# Shaping a minibinder against a hydrogenase maturation protease

The target is a hydrogenase maturation protease from an unclassified Thermanaerothrix, possibly just one domain of it.

Target sequence: MSESYACSDLPLPSPDTWGKEVFSSSPHLLILGIGNPDRQDDGLAWHLVNRLATDWGYSKGLNFGETLPVNERLTLRTELQLTPEMAEDLAAYTHVCFIDAHTGALPNEICWQTLQAGFQPSPLSHHLTPQSCLALAEALFGHAPSGILLSVRGYEFGFSRQLSPRTQALLDTAVHLLLQWLSPLTHHR

Starting binder, 63 residues: SMERVLEKLEEYVEENDAEELEEPIELLKRAVPDDNPDEVDEILDLIGAEMERHERRRRRRRR

Structure prediction before any mutation:
């Protein structure tokens, strides 16, 4: 109950303003969707990232581990789960937006959080957390991107590639929000 | 690759005099060829916790 969730349903600061006042290097944002598309709503991040790719004219779906550089400032990727090897990959970016599903532990159905890097045990899930992956990137590879987490509420987690109707509606909303949020990184071409 | 992560971990031990990490790293080396991702994740969580403790002990300001 005294847990502090910095959960916001308000838009985060525009990505085109990230890193300019502290670092002179060009920002490069990774959008990283985590989840299993064969487990119904656990696949929402996969669907969301592939919807962004489709909206930007990329008809081929992303395989896990593949990167899709939309431009020099924005890359898309999907993963089943985080792995320690990804710490090196993350170190190449200035910013990362992790996307995943949540089961109701957060106060909002669509929840934006700034990540606080740190090693956290994987509870019974046996998955590397985004916070731990960022901590590995800093400790082993000398740089961790600034991280945020977009979590969307999943309701059904059966064996299906089809999202539940409520999570589908949330995904449609999240896609709209992300397209607006990312527009400064995609218009300059 | 996990081989590169293992190399960086061994470099970390050498550079930071972090002897308490030697045994978890050996466990990780044995777990990686078995392709058991749950075991690898558990060992990495242990390594991460020990790295955090080591960093706190070394830095006097947090120093």
């Amino acid at each position: 109950m005294s847990e502090s969730y910095a959960c916001s349903d308000l838009p985060l600061p525009s990505p085109d303003t990230w890193g300019k006042e502290v670092f002179s290097s060009s920002p490069h944002l990774l959008i990283l969707g985590i989840g299993n598309p064969d487990r119904q709503d656990d696949g929402l991040a996969w669907h969301l990232v592939n919807r962004l790719a489709t909206d930007w004219g990329y008809s081929k779906g992303l395989n896990f581990g593949e990167t899709l550089p939309v431009n020099e400032r924005l890359t898309l990727r999907t993963e089943l789960q985080l792995t320690p090897e990804m710490a090196e990959d993350l170190a190449a970016y200035t910013h990362v937006c992790f996307i995943d599903a949540h089961t109701g532990a957060l106060p909002n159905e669509i929840c934006w959080q700034t990540l606080q890097a740190g090693f956290q045990p994987s509870p019974l899930s046996h998955h590397l957390t985004p916070q731990s992956c960022l901590a590995l990137a800093e400790a082993l590879f000398g740089h961790a991107p600034s991280g945020i987490l977009l979590s969307v509420r999943g309701y059904e987690f059966g064996f299906s590639r089809q999202l539940s109707p409520r999570t589908q509606a949330l995904l449609d909303t999240a896609v709209h929000l992300l397209l607006q949020w990312l527009s400064p990184l995609t218009h300059h071409r | 690759s996990m081989e590169r992560v293992l190399e960086k971990l061994e470099e970390y031990v050498e550079e930071n005099d972090a002897e308490e990490l030697e045994e978890p790293i050996e466990l990780l080396k044995r777990a990686v060829p078995d392709d058991n991702p749950d075991e690898v994740d558990e060992i990495l969580d242990l390594i991460g916790a020990e790295m955090e403790r080591h960093e706190r002990r070394r830095r006097r300001r947090r120093r």

The target's site combines helical residues (P84, E85, E88, S132, L136, A139, L140, F141) with loops around Q81 and from F119 to L128. The binder faces it with helices 1 and 3.

None of these binders has been made or tested, so all structures and outcomes are predictions. Each variant mutates the best binder so far, called the template, and is compared with it.

## 1. Position 8

What does K8->L do in the binder's first helix? The variant ranks lower, and the template stays. K8 lies against target L140 and F141, but with leucine no reliable complex is predicted. Lysine's long, flexible chain may suit this spot better than a branched one, hydrophobic neighbours notwithstanding.

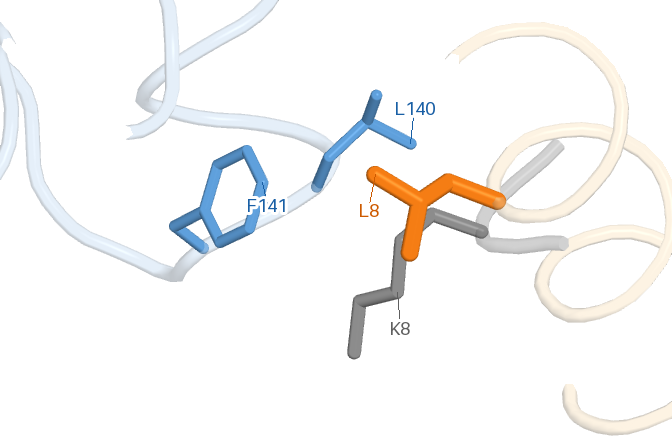
K8->L beside target L140 and F141, with the old side chain gray, the new one orange and target residues blue. Each close-up shows one of several predicted models, with close polar atoms joined by dashes; only those that persist from model to model count as bonds in the text.

## 2. Positions 4, 8 and 9

How do R4->H, K8->M and L9->R fare together? They come out behind in the prediction. Binder R4 forms a salt bridge with target E88, which the shorter, mostly neutral histidine is unlikely to keep. Arginine also brings charge where L9 touches target L140. The placement becomes uncertain, and blame cannot be divided.

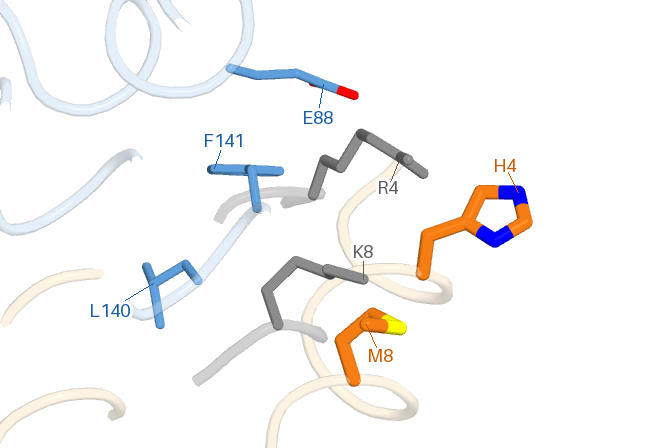
R4->H and K8->M overlaid on the template's pose, near target E88, L140 and F141.

## 3. Position 17

Does D17->G matter? The ranking is about level, so the template is retained. Neither residue makes lasting target contact from this binder loop, which plausibly explains the indifference.

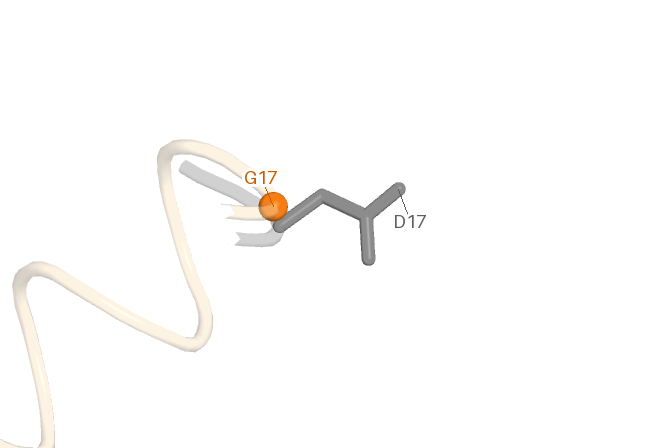
D17->G, with no target residue near enough to draw.

## 4. Positions 2, 9, 12 and 44

What follows from M2->Q, L9->A, Y12->R and L44->Q? This variant is inferior by the score, with no dependable pose. In the template, M2 and L44 both meet target P84, while L9 and, faintly, Y12 meet target L140. Shrinking these side chains or making them polar probably erodes hydrophobic packing.

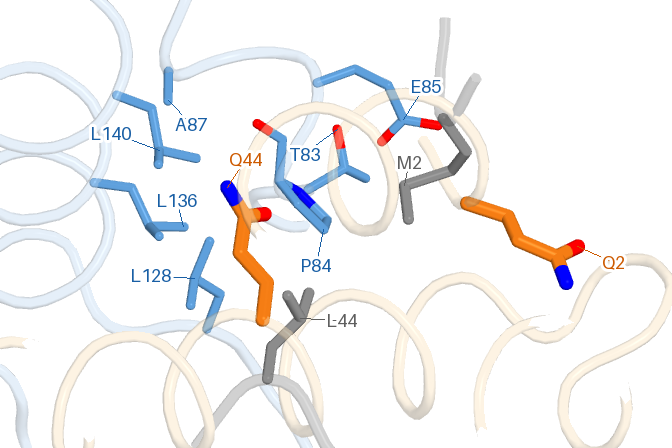
M2->Q and L44->Q superposed on the template's pose, near target P84, E85 and L136.

## 5. Positions 8, 45, 48 and 52

Where does combining K8->L, D45->N, G48->Y and E52->K lead? It ranks lower and leaves the docking unresolved. Binder D45 hydrogen-bonds to target S122, while G48 and E52 graze target F119. Since K8->L already loses alone, this says little about the other mutations.

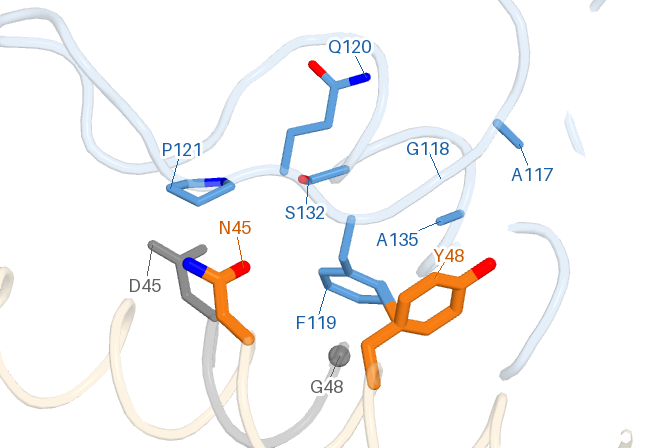
D45->N and G48->Y near target F119, P121 and S132.

## 6. Positions 4, 12 and 44

What about R4->K, Y12->L and L44->T? The prediction puts them behind, without a trustworthy pose. Lysine keeps the charge facing target E88 but lacks arginine's forked hydrogen-bonding tip. Threonine offers target P84 less hydrophobic surface than leucine. Either could contribute, as could losing the ring near target L140.

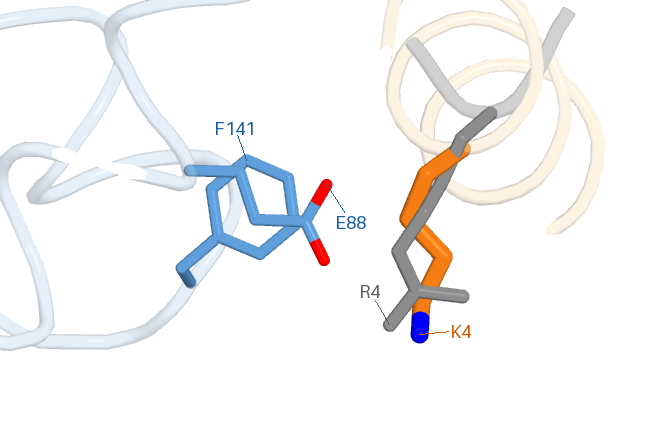
R4->K near target E88 and F141.

## 7. Positions 1, 45 and 48

How does the binder take S1->E, D45->N and G48->K? The template outranks this variant, whose placement is doubtful. S1 brushes target E85, so glutamate might be repelled, and lysine adds charge near target F119. Neither explanation is tested separately.

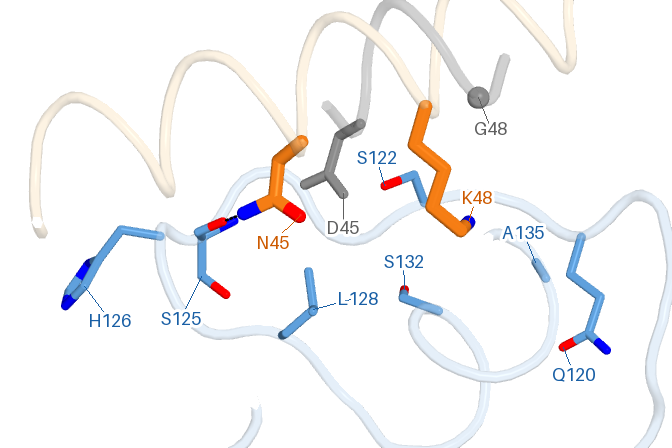
D45->N and G48->K near target S122, L128 and S132.

## 8. Positions 2, 37 and 51

What happens with M2->Q, P37->H and M51->I? The result is inferior by the score and cannot be placed reliably. Binder P37 only skims target Q81, and M51 skims target F119, A139 and L140. M2 has firmer contacts to lose, making it a suspect.

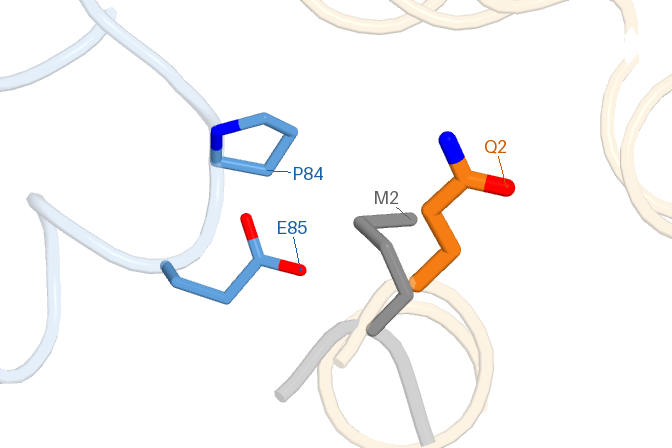
M2->Q beside target P84 and E85.

## 9. Positions 12, 45 and 52

What is the effect of Y12->D, D45->A and E52->D? They rank lower, and no convincing complex emerges. Alanine cannot make D45's side-chain hydrogen bonds to target S122, and aspartate at 12 puts charge beside nonpolar target A139 and L140. Both are possible costs.

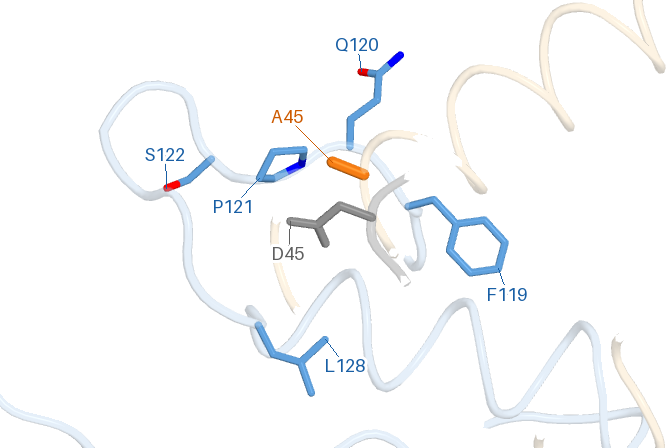
D45->A near target P121 and S122.

## 10. Positions 2, 8, 45 and 49

How do M2->H, K8->F, D45->L and A49->M compare? They come out behind, with the binder's position unsettled. Rings replace two flexible chains in helix 1, leucine removes a polar partner for target S122, and methionine adds bulk near target F119. Added hydrophobicity evidently guarantees nothing.

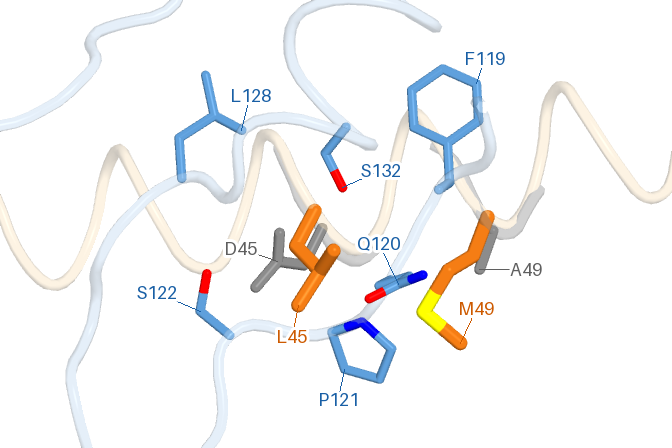
D45->L and A49->M laid over the template's pose, near target F119, P121 and S122.

## 11. Positions 5, 8, 41 and 42

What do V5->G, K8->M, D41->H and E42->L bring? The variant ranks lower and lacks a credible pose. Binder D41 and E42 both touch target H126, and leucine cannot reproduce E42's hydrogen bond. Glycine may also loosen helix 1 where V5 brushes target P84, E85 and L140.

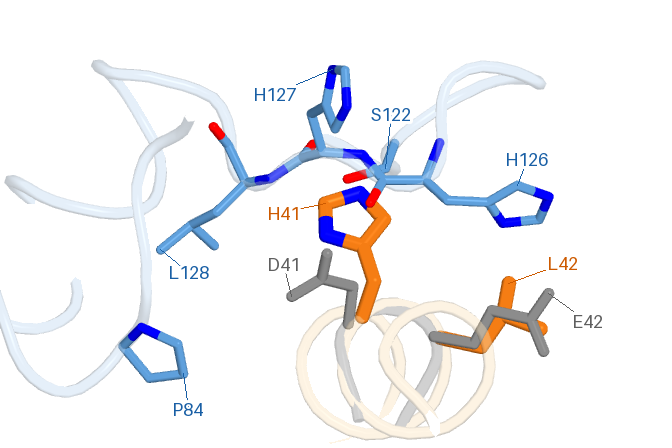
D41->H and E42->L placed on the template's pose, near target H126, H127 and L128.

## 12. Position 2

What does M2->Q do alone? It is inferior by the score. M2 rests on target P84 and E85, whereas glutamine yields no assured complex. The two are similar in length, suggesting that methionine's nonpolar character matters. This mutation could also account for variants 4 and 8.

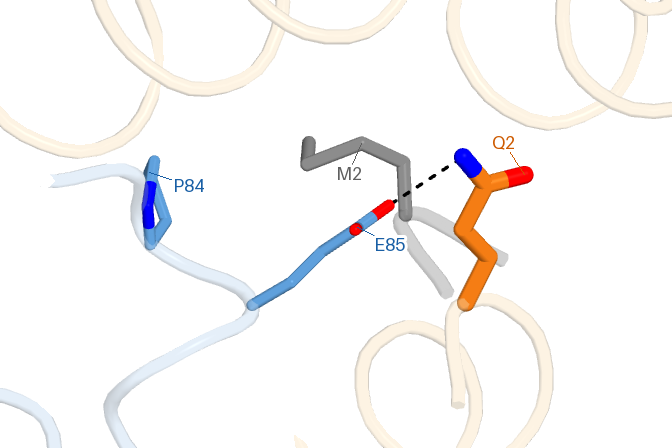
M2->Q next to target P84 and E85.

## 13. Positions 38, 45 and 52

Do D38->M, D45->N and E52->D shift the ranking? Hardly, and the template is unchanged. Binder M38 still touches target H126. N45 keeps the contact with target P121 but loses the hydrogen bonds to S122, and D52 slips away from target F119. Those interactions seem dispensable here, unless methionine compensates.

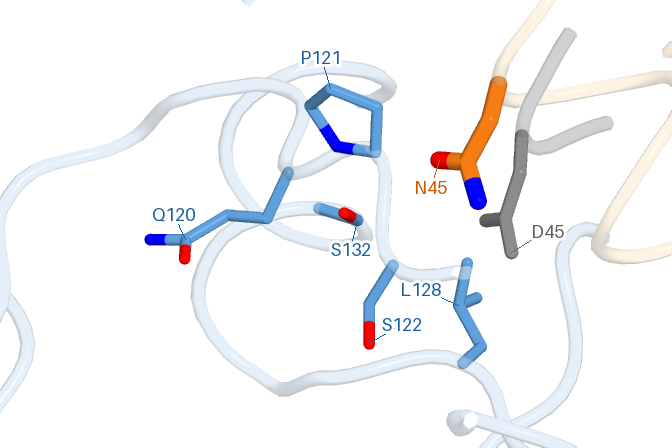
D45->N beside target P121 and S122.

## 14. Positions 2, 8, 41 and 49

Where do M2->I, K8->D, D41->N and A49->Q land? They fall behind in the prediction, and the pose is uncertain. Aspartate shortens the chain lying on target L140 and F141 and reverses its charge, while isoleucine changes the shape against target P84. The mutations near target H126 and F119 cannot be judged separately.

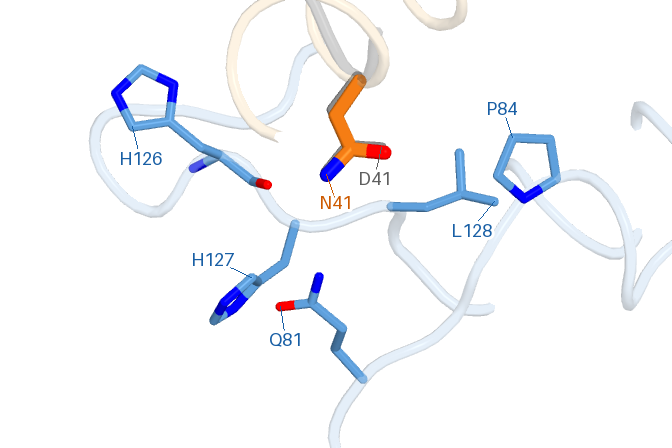
D41->N overlaid on the template's pose, near target P84, H126 and H127.

## 15. Position 44

What does L44->M do in helix 3? It ranks far higher and becomes the template. Leucine packs against target P84, while methionine reaches both P84 and L136. Its longer, unbranched chain apparently fits this hydrophobic patch better. Binder Y12 also settles onto target L140, hinting at a wider adjustment.

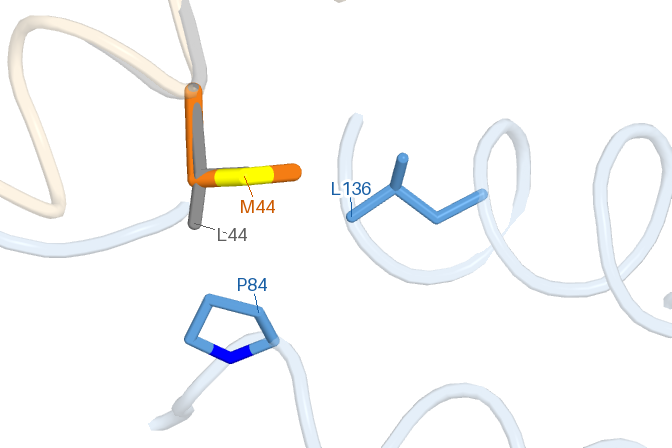
L44->M with target P84 and L136.

## 16. Positions 38, 41 and 45

How do D38->E, D41->M and D45->N perform on this template? They come out ahead, and all are carried forward. Binder M41 keeps aspartate's contacts with target H126 and H127 and adds P84 and L128, as suits a longer nonpolar chain. D45 has no stable contact in this template, but N45 hydrogen-bonds to the backbone of target S125. Position 38 loses its faint touch on target H126. The credit belongs to the set.

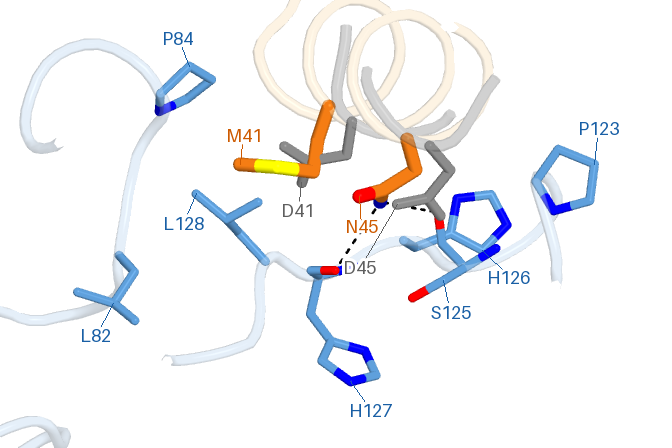
D41->M and D45->N near target P84, S125, H126 and L128.

## 17. Positions 5, 41, 42 and 48

What comes of V5->I, M41->L, E42->D and G48->F? This variant is superior by the score and replaces the template. Binder I5 firms up valine's light contacts with target P84, E85 and L140 and adds F141. F48 covers target F119, L128, S132 and L136, where glycine merely grazes F119.

L41 retains target P84, H126 and L128 but drops H127. D42 hydrogen-bonds to the side chain and backbone of target H126, which E42 only brushes in the template. Binder N45 trades target S125 for the S122 backbone and touches P121. Fuller packing and new hydrogen bonds probably both help, though no mutation is isolated.

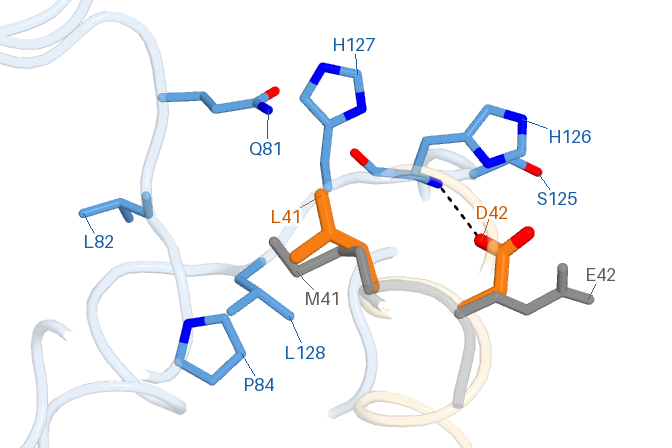
M41->L and E42->D near target P84, H126 and L128.

## What the target wants

Variant 17 is the best overall, ranking far above the start with a confidently predicted interface.

Final binder: SMERILEKLEEYVEENDAEELEEPIELLKRAVPDDNPEEVLDIMNLIFAEMERHERRRRRRRR

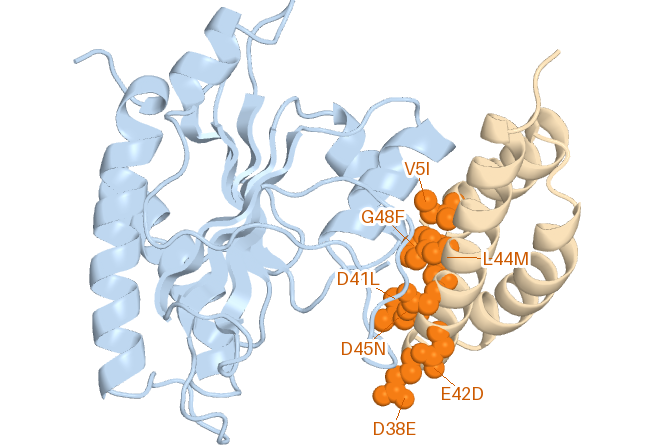
The final complex, with the target pale blue, the binder pale orange and side chains differing from the start as orange spheres.

The predictions favor a hydrophobic face on binder helix 3. The clearest gain is M44, spanning target P84 and L136. Supported only in combination are L41 against target P84, H126 and L128, and aromatic F48 over target F119, L128, S132 and L136. Short polar side chains suit the adjoining loop: binder D42 bonds to target H126, and N45 to the backbone of target S122 and H127.

On helix 1, they favor nonpolar M2 and I5 at target P84 and E85, L9 and Y12 at target L140, the long chain of K8 across target L140 and F141, and positive R4 opposite target E88.

Avoid glutamine at binder position 2 and leucine at 8, each of which ranks lower alone. Polar replacements at 44 and charged ones at 9, 12 or 48 also look unfavorable, though they appear only alongside other mutations.